Side-chain replacements in a nanobody against a nucleotidyltransferase domain

The target was a nucleotidyltransferase domain-containing protein from uncultured Adlercreutzia sp.: MAKIEKRYPLSLSDEYLDRVIDSIVGAVDTEQIYVFGSYARGEETPASDLDLYVVTDDDRGRFKCMDDIAWALMWMDMPKDVLANTVEEFNTRRKTLSAVESMVDREGVLLYG

The starting binder was a 125-residue nanobody: DVQLVESGGGSVQAGGSLRLSCAASGKISHIVPMGWFRQAPGKEREGVAAGKIRSDGTYYADSVKGRFTVSLDNAENTVYLQMNSLKPEDTALYYCAAQVFRRADDGQPILRWYWGQGTQVTVSS

Predicted complex (target, then binder):
Amino acid sequence: MAKIEKRYPLSLSDEYLDRVIDSIVGAVDTEQIYVFGSYARGEETPASDLDLYVVTDDDRGRFKCMDDIAWALMWMDMPKDVLANTVEEFNTRRKTLSAVESMVDREGVLLYG
Amino acid sequence: DVQLVESGGGSVQAGGSLRLSCAASGKISHIVPMGWFRQAPGKEREGVAAGKIRSDGTYYADSVKGRFTVSLDNAENTVYLQMNSLKPEDTALYYCAAQVFRRADDGQPILRWYWGQGTQVTVSS
């Protein structure tokens, strides 16, 4: 069962978000998924990408995990940007002002985990 | 800075064939999958066919299995869609799509999704 936290409304249907969650969780060992960027800020337009950050414990390495996520999401009809990193890297980098993970920490909407 | 350029669309009689191609160019370090979507008037965009660069993975929508074949040229970063036994129901704007590794501002790898402008396929009965 995918966990969905609806603290901050997203402009996407629950069905669509569930498909995103299930696809990622089925592809890699997933600890958390965040939405960030314009969708998380409520500033999205029809042309906006869905920005996703995946916190993973998968031991196959970062690029292999991102490849598998990319394939799993190929059929979602919306433009997406995807980043992934380990739990350790996420927890370290969320404290670093210049890192993308600090933006995820500040504005991210927890989609799963 | 990555561009997808489709070609090969056009008009054909039912039962005919067309071959679409889509070339990716620009700042490309690594493409993961490439594929095709289509959108008919008044309908939602749907996935048609896709293939993984550098592996054997392929996907086809049920409505096109056995009639359409996706293939990839890794050296040219190009995906093809061979469309045989075309039906009027295949009439749509066909979009190429690719996921490409890029670098975020902090140097991290990011998968970014790119789309072409689309190429029209019209199948007459």

The site combined a helical target surface from Arg62 to Met74, a loop beginning at Trp75, a strand including Lys80 and Val82, and a patch around Arg93 and Val100. The nanobody's CDR1 and CDR2 loops lay against the helical surface, while CDR3 also reached the strand and the patch. Numbering is sequential along each chain, not by an antibody scheme. All structures and binding effects here were computed and would need experimental confirmation.

The first mutant combined p.Arg54Ser and p.Gly57Pro in CDR2, where Arg54 had no lasting contact and Gly57 grazed target Trp71. Bearing both replacements, the binder was predicted to bind more strongly and became the incumbent, the design to beat. Pro57 rested on target Trp71, and binder Lys52 gained a salt bridge to target Asp67. Either contact may have helped, but neither replacement was tested alone.

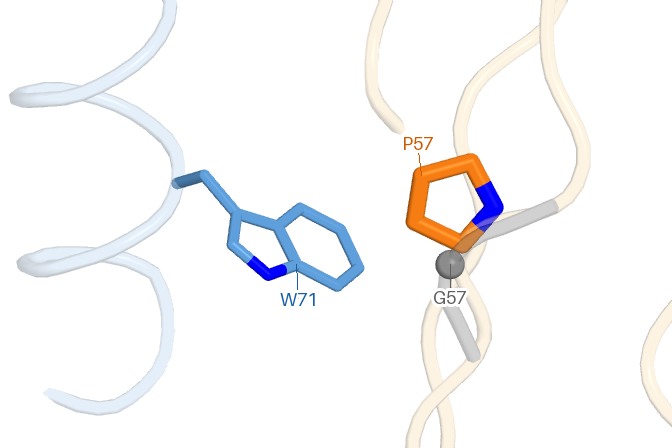
The p.Gly57Pro replacement beside target Trp71, with the old side chain gray, the new one orange and the target blue. The close-ups each come from a single predicted structure, whose polar contacts are dashed; some don't hold up in repeat predictions, and the text doesn't count them.

In CDR1, p.Val32Leu enlarged a residue that then had no steady contact. The computed verdict was a loss. Leu32 reached target Asp67, but binder Tyr59 left target Trp75. Perhaps the longer side chain shifted the fit.

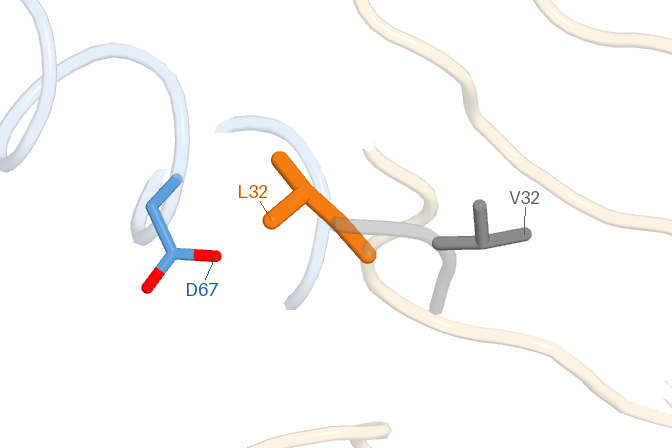
The p.Val32Leu replacement beside target Asp67.

Next came p.Pro57Asp with p.Gln99Thr. Pro57 lay on target Trp71, while Gln99 in CDR3 touched target Ala70 and Met74 and hydrogen-bonded to the Ala70 backbone. This mutant was a keeper, predicted to bind better. Asp57 retained the tryptophan contact, so that contact did not require proline, and Thr99 still touched target Ala70 without the hydrogen bond. The contacts did not explain the gain.

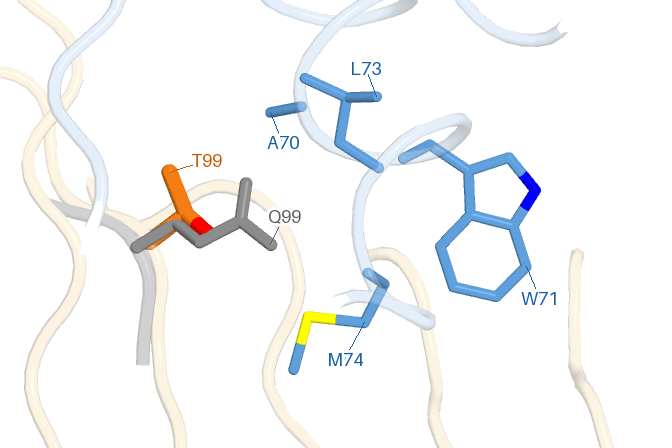
The p.Gln99Thr replacement with target Ala70, Trp71, Leu73 and Met74.

The replacement p.Lys52Arg altered a CDR2 lysine that formed salt bridges with target Asp67 and Asp68, leaned on target Trp71 and sat near target Lys64. The modelled bond with the target was stronger than in the incumbent, and the change was carried forward. Arg52 kept the same partners. Its flat guanidinium group may have suited paired carboxylates and an aromatic ring better than lysine's amine did.

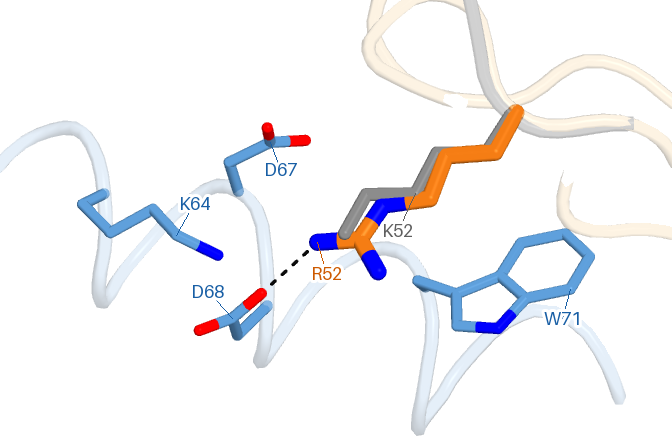
The p.Lys52Arg replacement with target Lys64, Asp67, Asp68 and Trp71.

In CDR3, p.Asp106Leu replaced an aspartate that formed a salt bridge with target Arg93, touched target Ala99 and Val100, and hydrogen-bonded to the Val100 backbone. The change was predicted to be strongly destabilizing for binding. Leu106 made no lasting contact, probably because a hydrocarbon side chain can neither pair with a charge nor accept a hydrogen bond.

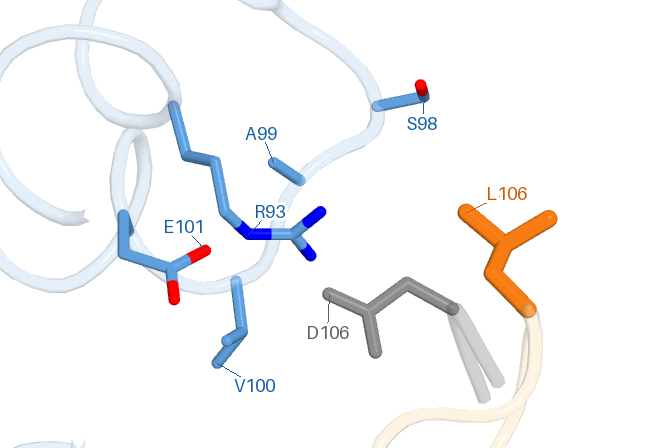
The p.Asp106Leu replacement with target Arg93, Ala99, Val100 and Glu101.

Another CDR3 mutant joined p.Phe101Leu and p.Pro109Ile. Both original residues lay against target Phe63 and Met66, and the proline also met target Arg62. Predicted affinity came out far behind the incumbent's. Leu101 kept its partners, but Ile109 only brushed the target, and binder Asp106 lost hold of target Ala99 and Val100. Removing the rigid proline may have reshaped the loop, although the two effects were not separated.

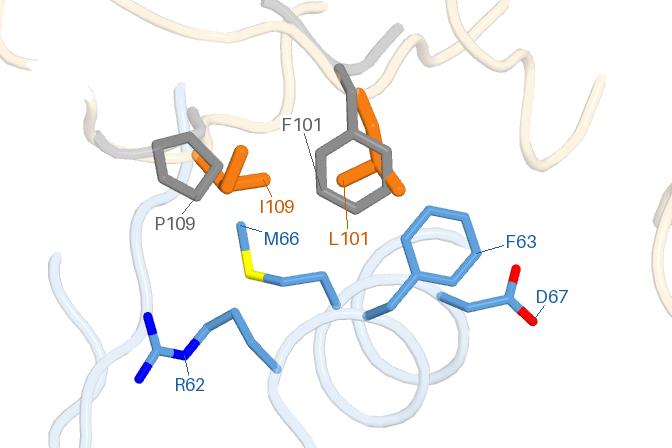
The p.Pro109Ile and p.Phe101Leu replacements with target Arg62, Phe63, Met66 and Asp67.

The replacement p.Pro33Leu changed a CDR1 proline nestled against target Ala70, Trp71 and Met74. Bearing it, the binder was expected to bind with about unchanged strength, so the incumbent stayed. Leu33 touched the same residues, suggesting that this nonpolar patch accepted either side chain.

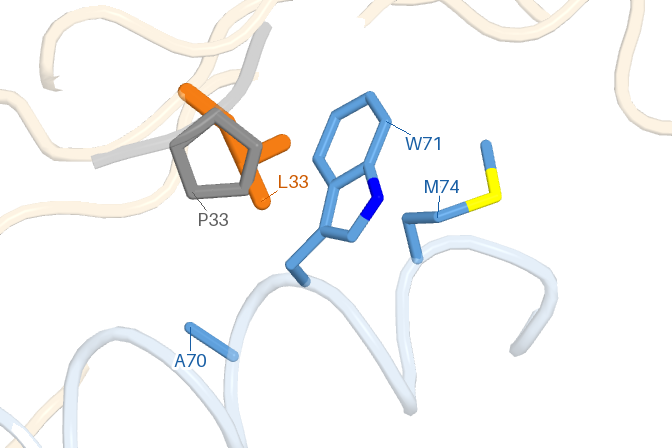
The p.Pro33Leu replacement with target Ala70, Trp71 and Met74.

Then p.Thr58Tyr was paired with p.Asp106Asn. Thr58 in CDR2 skimmed target Trp71, while Asp106 held the patch around target Arg93. The computed verdict was a large loss. Tyr58 remained peripheral, and Asn106 only grazed target Arg93 and Val100. Asparagine has aspartate's shape without its charge, so the missing salt bridge was a likely cause, though the tyrosine could have contributed.

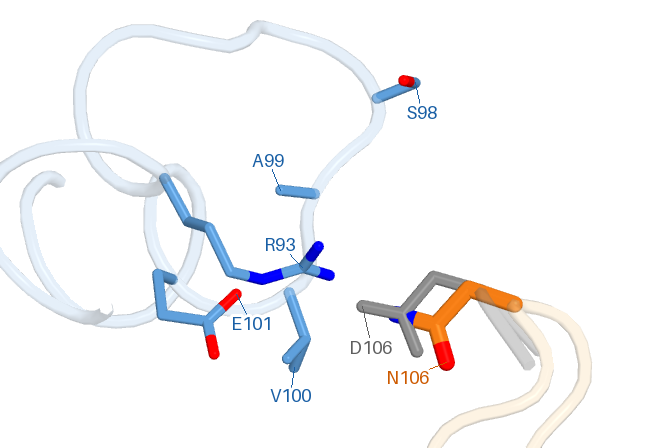
The p.Asp106Asn replacement with target Arg93, Ala99, Val100 and Glu101.

In CDR2, p.Asp56Gly removed a side chain with no regular target partner. The prediction showed no real gain or loss, and the incumbent remained. Gly56 also stayed clear of the target, which probably explained the indifference.

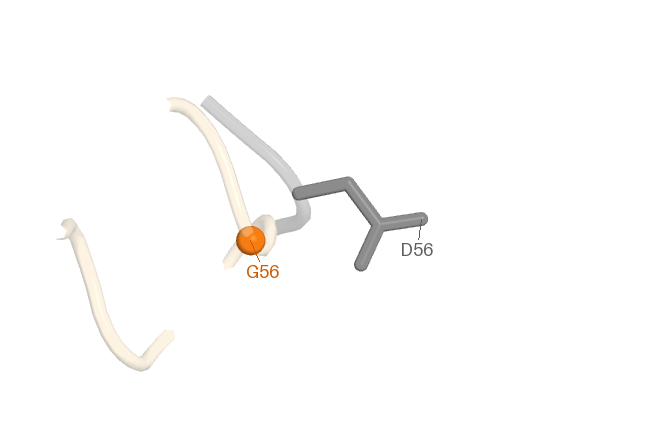
The p.Asp56Gly replacement, with no target residue near enough to draw.

The next mutant carried p.Ser54Thr and p.Leu111Phe. Ser54 by now hydrogen-bonded to target Asp67, while Leu111 in CDR3 sat among target Met66, Ala70 and Val82, pairing backbones with the valine. The modelled association was weaker than the incumbent's. Both hydrogen bonds survived, but Phe111 lay against target Met66 and Asp67, giving up the alanine and valine packing. The ring may have fitted poorly, although the threonine's effect was not isolated.

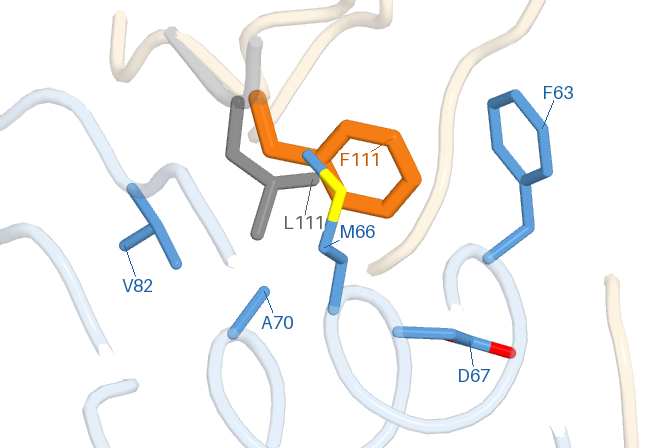
The p.Leu111Phe replacement with target Met66, Asp67, Ala70 and Val82.

The replacement p.Trp113Phe shrank a CDR3 residue that touched target Met74, Pro79 and Lys80 and shared a backbone hydrogen bond with that lysine. It was predicted to destabilize binding. Phe113 reached target Leu73 but lost the proline contact and the hydrogen bond, while binder Phe37 left target Met76 and Asp77. The smaller ring probably filled this space less well.

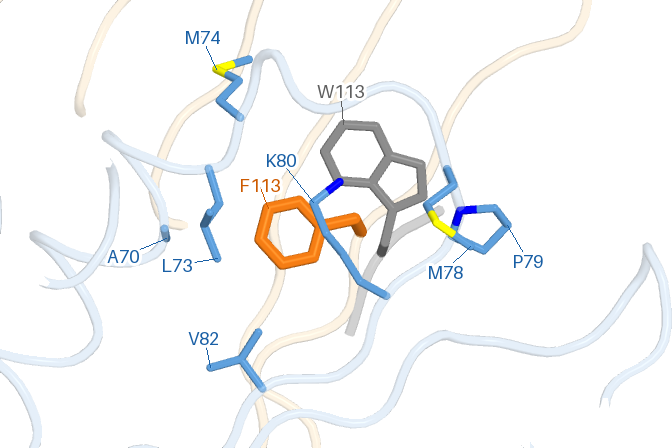
The p.Trp113Phe replacement with target Leu73, Met74, Pro79 and Lys80.

A further mutant combined p.Asp56Gly, at the position without contacts, and p.Trp113Phe, at the tryptophan lying on target Met74, Pro79 and Lys80. Its computed affinity came out behind the incumbent's. This time the backbone hydrogen bond persisted, yet the same packing was lost, pointing to ring size as the likelier cause in both mutants.

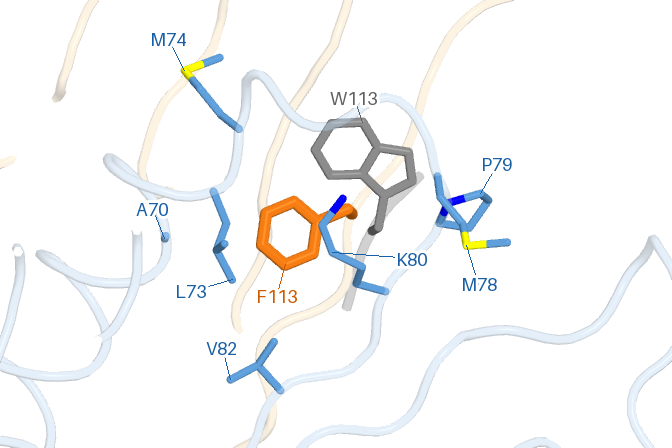
The p.Trp113Phe replacement in the double mutant, with target Leu73, Met74, Pro79 and Lys80.

Next, p.Asp106Asn and p.Leu111Asn changed both the partner of target Arg93 and the leucine among target Met66, Ala70 and Val82. Bearing these, the binder was predicted to bind far less strongly. Asn106 had no steady contact. Asn111 kept the backbone pairing and hydrogen-bonded to the target Met66 backbone, but packed only against that methionine. Lost charge and lost nonpolar contact plausibly both mattered.

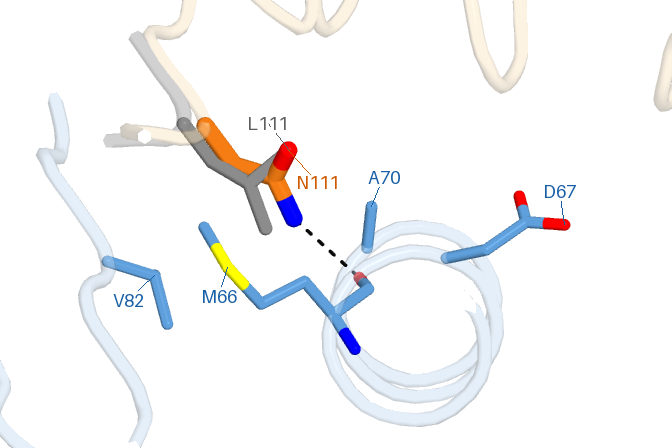
The p.Leu111Asn replacement with target Met66, Asp67, Ala70 and Val82.

Another mutant paired p.Pro33Met with p.Gln108Lys. Pro33 touched target Ala70, Trp71 and Met74, and Gln108 in CDR3 hydrogen-bonded to target Arg62 and Glu101. The predicted verdict was a large loss. Met33 kept the proline's partners, though binder Val32 and Thr99 lost theirs. Lys108 formed a salt bridge with target Glu101 but brought positive charge near target Arg62 and Arg93. Repulsion, crowding by methionine, or both may have been responsible.

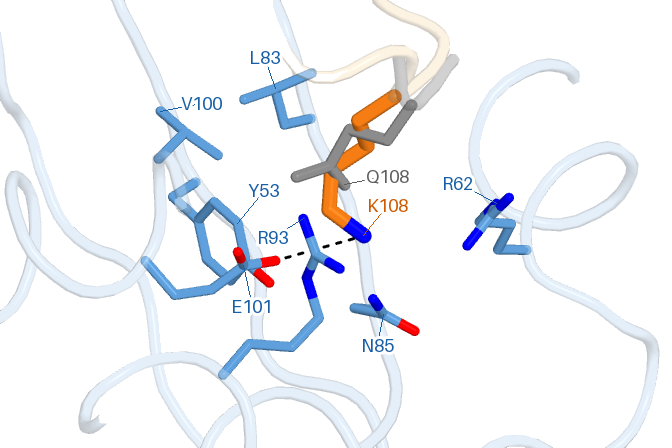
The p.Gln108Lys replacement with target Arg62, Leu83, Arg93, Val100 and Glu101.

In CDR1, p.Val32Ala trimmed a valine that in this incumbent touched target Asp67 and Ala70. The mutant was dropped, being predicted to bind worse. Ala32 scarcely reached the aspartate, and binder Leu111 lost packing against target Ala70 and Val82. Given the earlier leucine result, valine's intermediate size seemed to fit best.

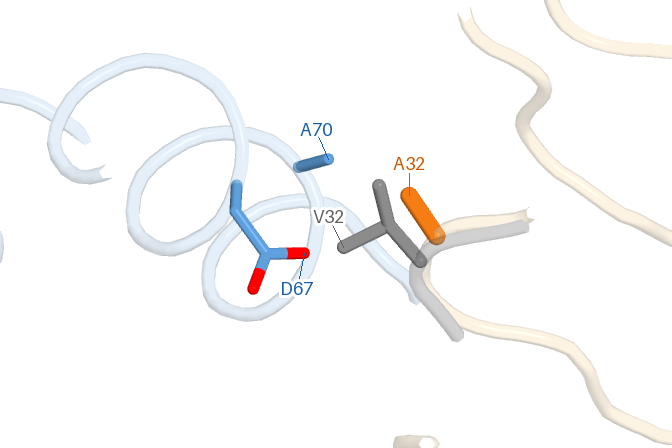
The p.Val32Ala replacement with target Asp67 and Ala70.

The replacement p.Arg112Lys exchanged a CDR3 arginine resting on target Asp81. The modelled bond with the target was about as strong as in the incumbent, which was retained. Lys112 formed a salt bridge with that aspartate, as arginine had in the starting design, so either positive residue appeared adequate.

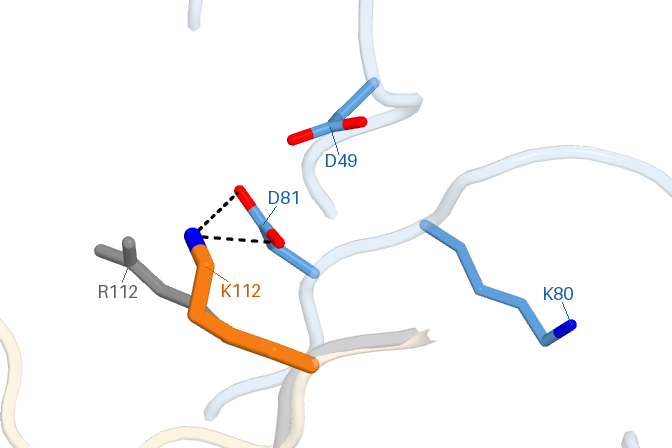
The p.Arg112Lys replacement with target Asp49, Lys80 and Asp81.

The best design overall was the fourth mutant, carrying p.Lys52Arg, p.Arg54Ser, p.Gly57Asp and p.Gln99Thr relative to the start. It was predicted to bind far better than the starting nanobody, with a confidently modelled interface.

Its sequence was: DVQLVESGGGSVQAGGSLRLSCAASGKISHIVPMGWFRQAPGKEREGVAAGRISSDDTYYADSVKGRFTVSLDNAENTVYLQMNSLKPEDTALYYCAATVFRRADDGQPILRWYWGQGTQVTVSS

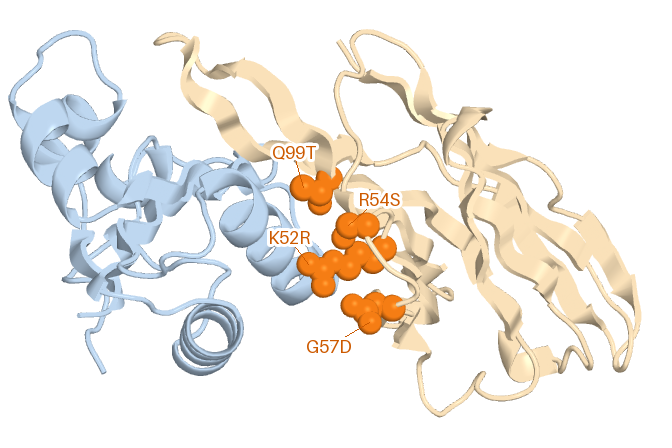
The final complex, with the target pale blue, the binder pale orange and side chains differing from the start as orange spheres.

For this target, the predictions favored a CDR3 with negatively charged Asp106 facing target Arg93 and bulky Trp113 beside target Met74 and Pro79. Less directly, the double mutants supported neutral, polar Gln108, rigid Pro109 and aliphatic Leu111. Against the helical surface, they and the single mutants favored binder Arg52 near the acidic pair and medium-sized Val32, while Ser54, Asp57 and Thr99 arrived only in combinations. Binder positions 33, 56 and 112 tolerated the alternatives tried. The changes to avoid were removing the charge at binder position 106, shrinking the ring at 113 and resizing 32, and probably also adding positive charge at 108, removing proline at 109, or making 111 aromatic or polar.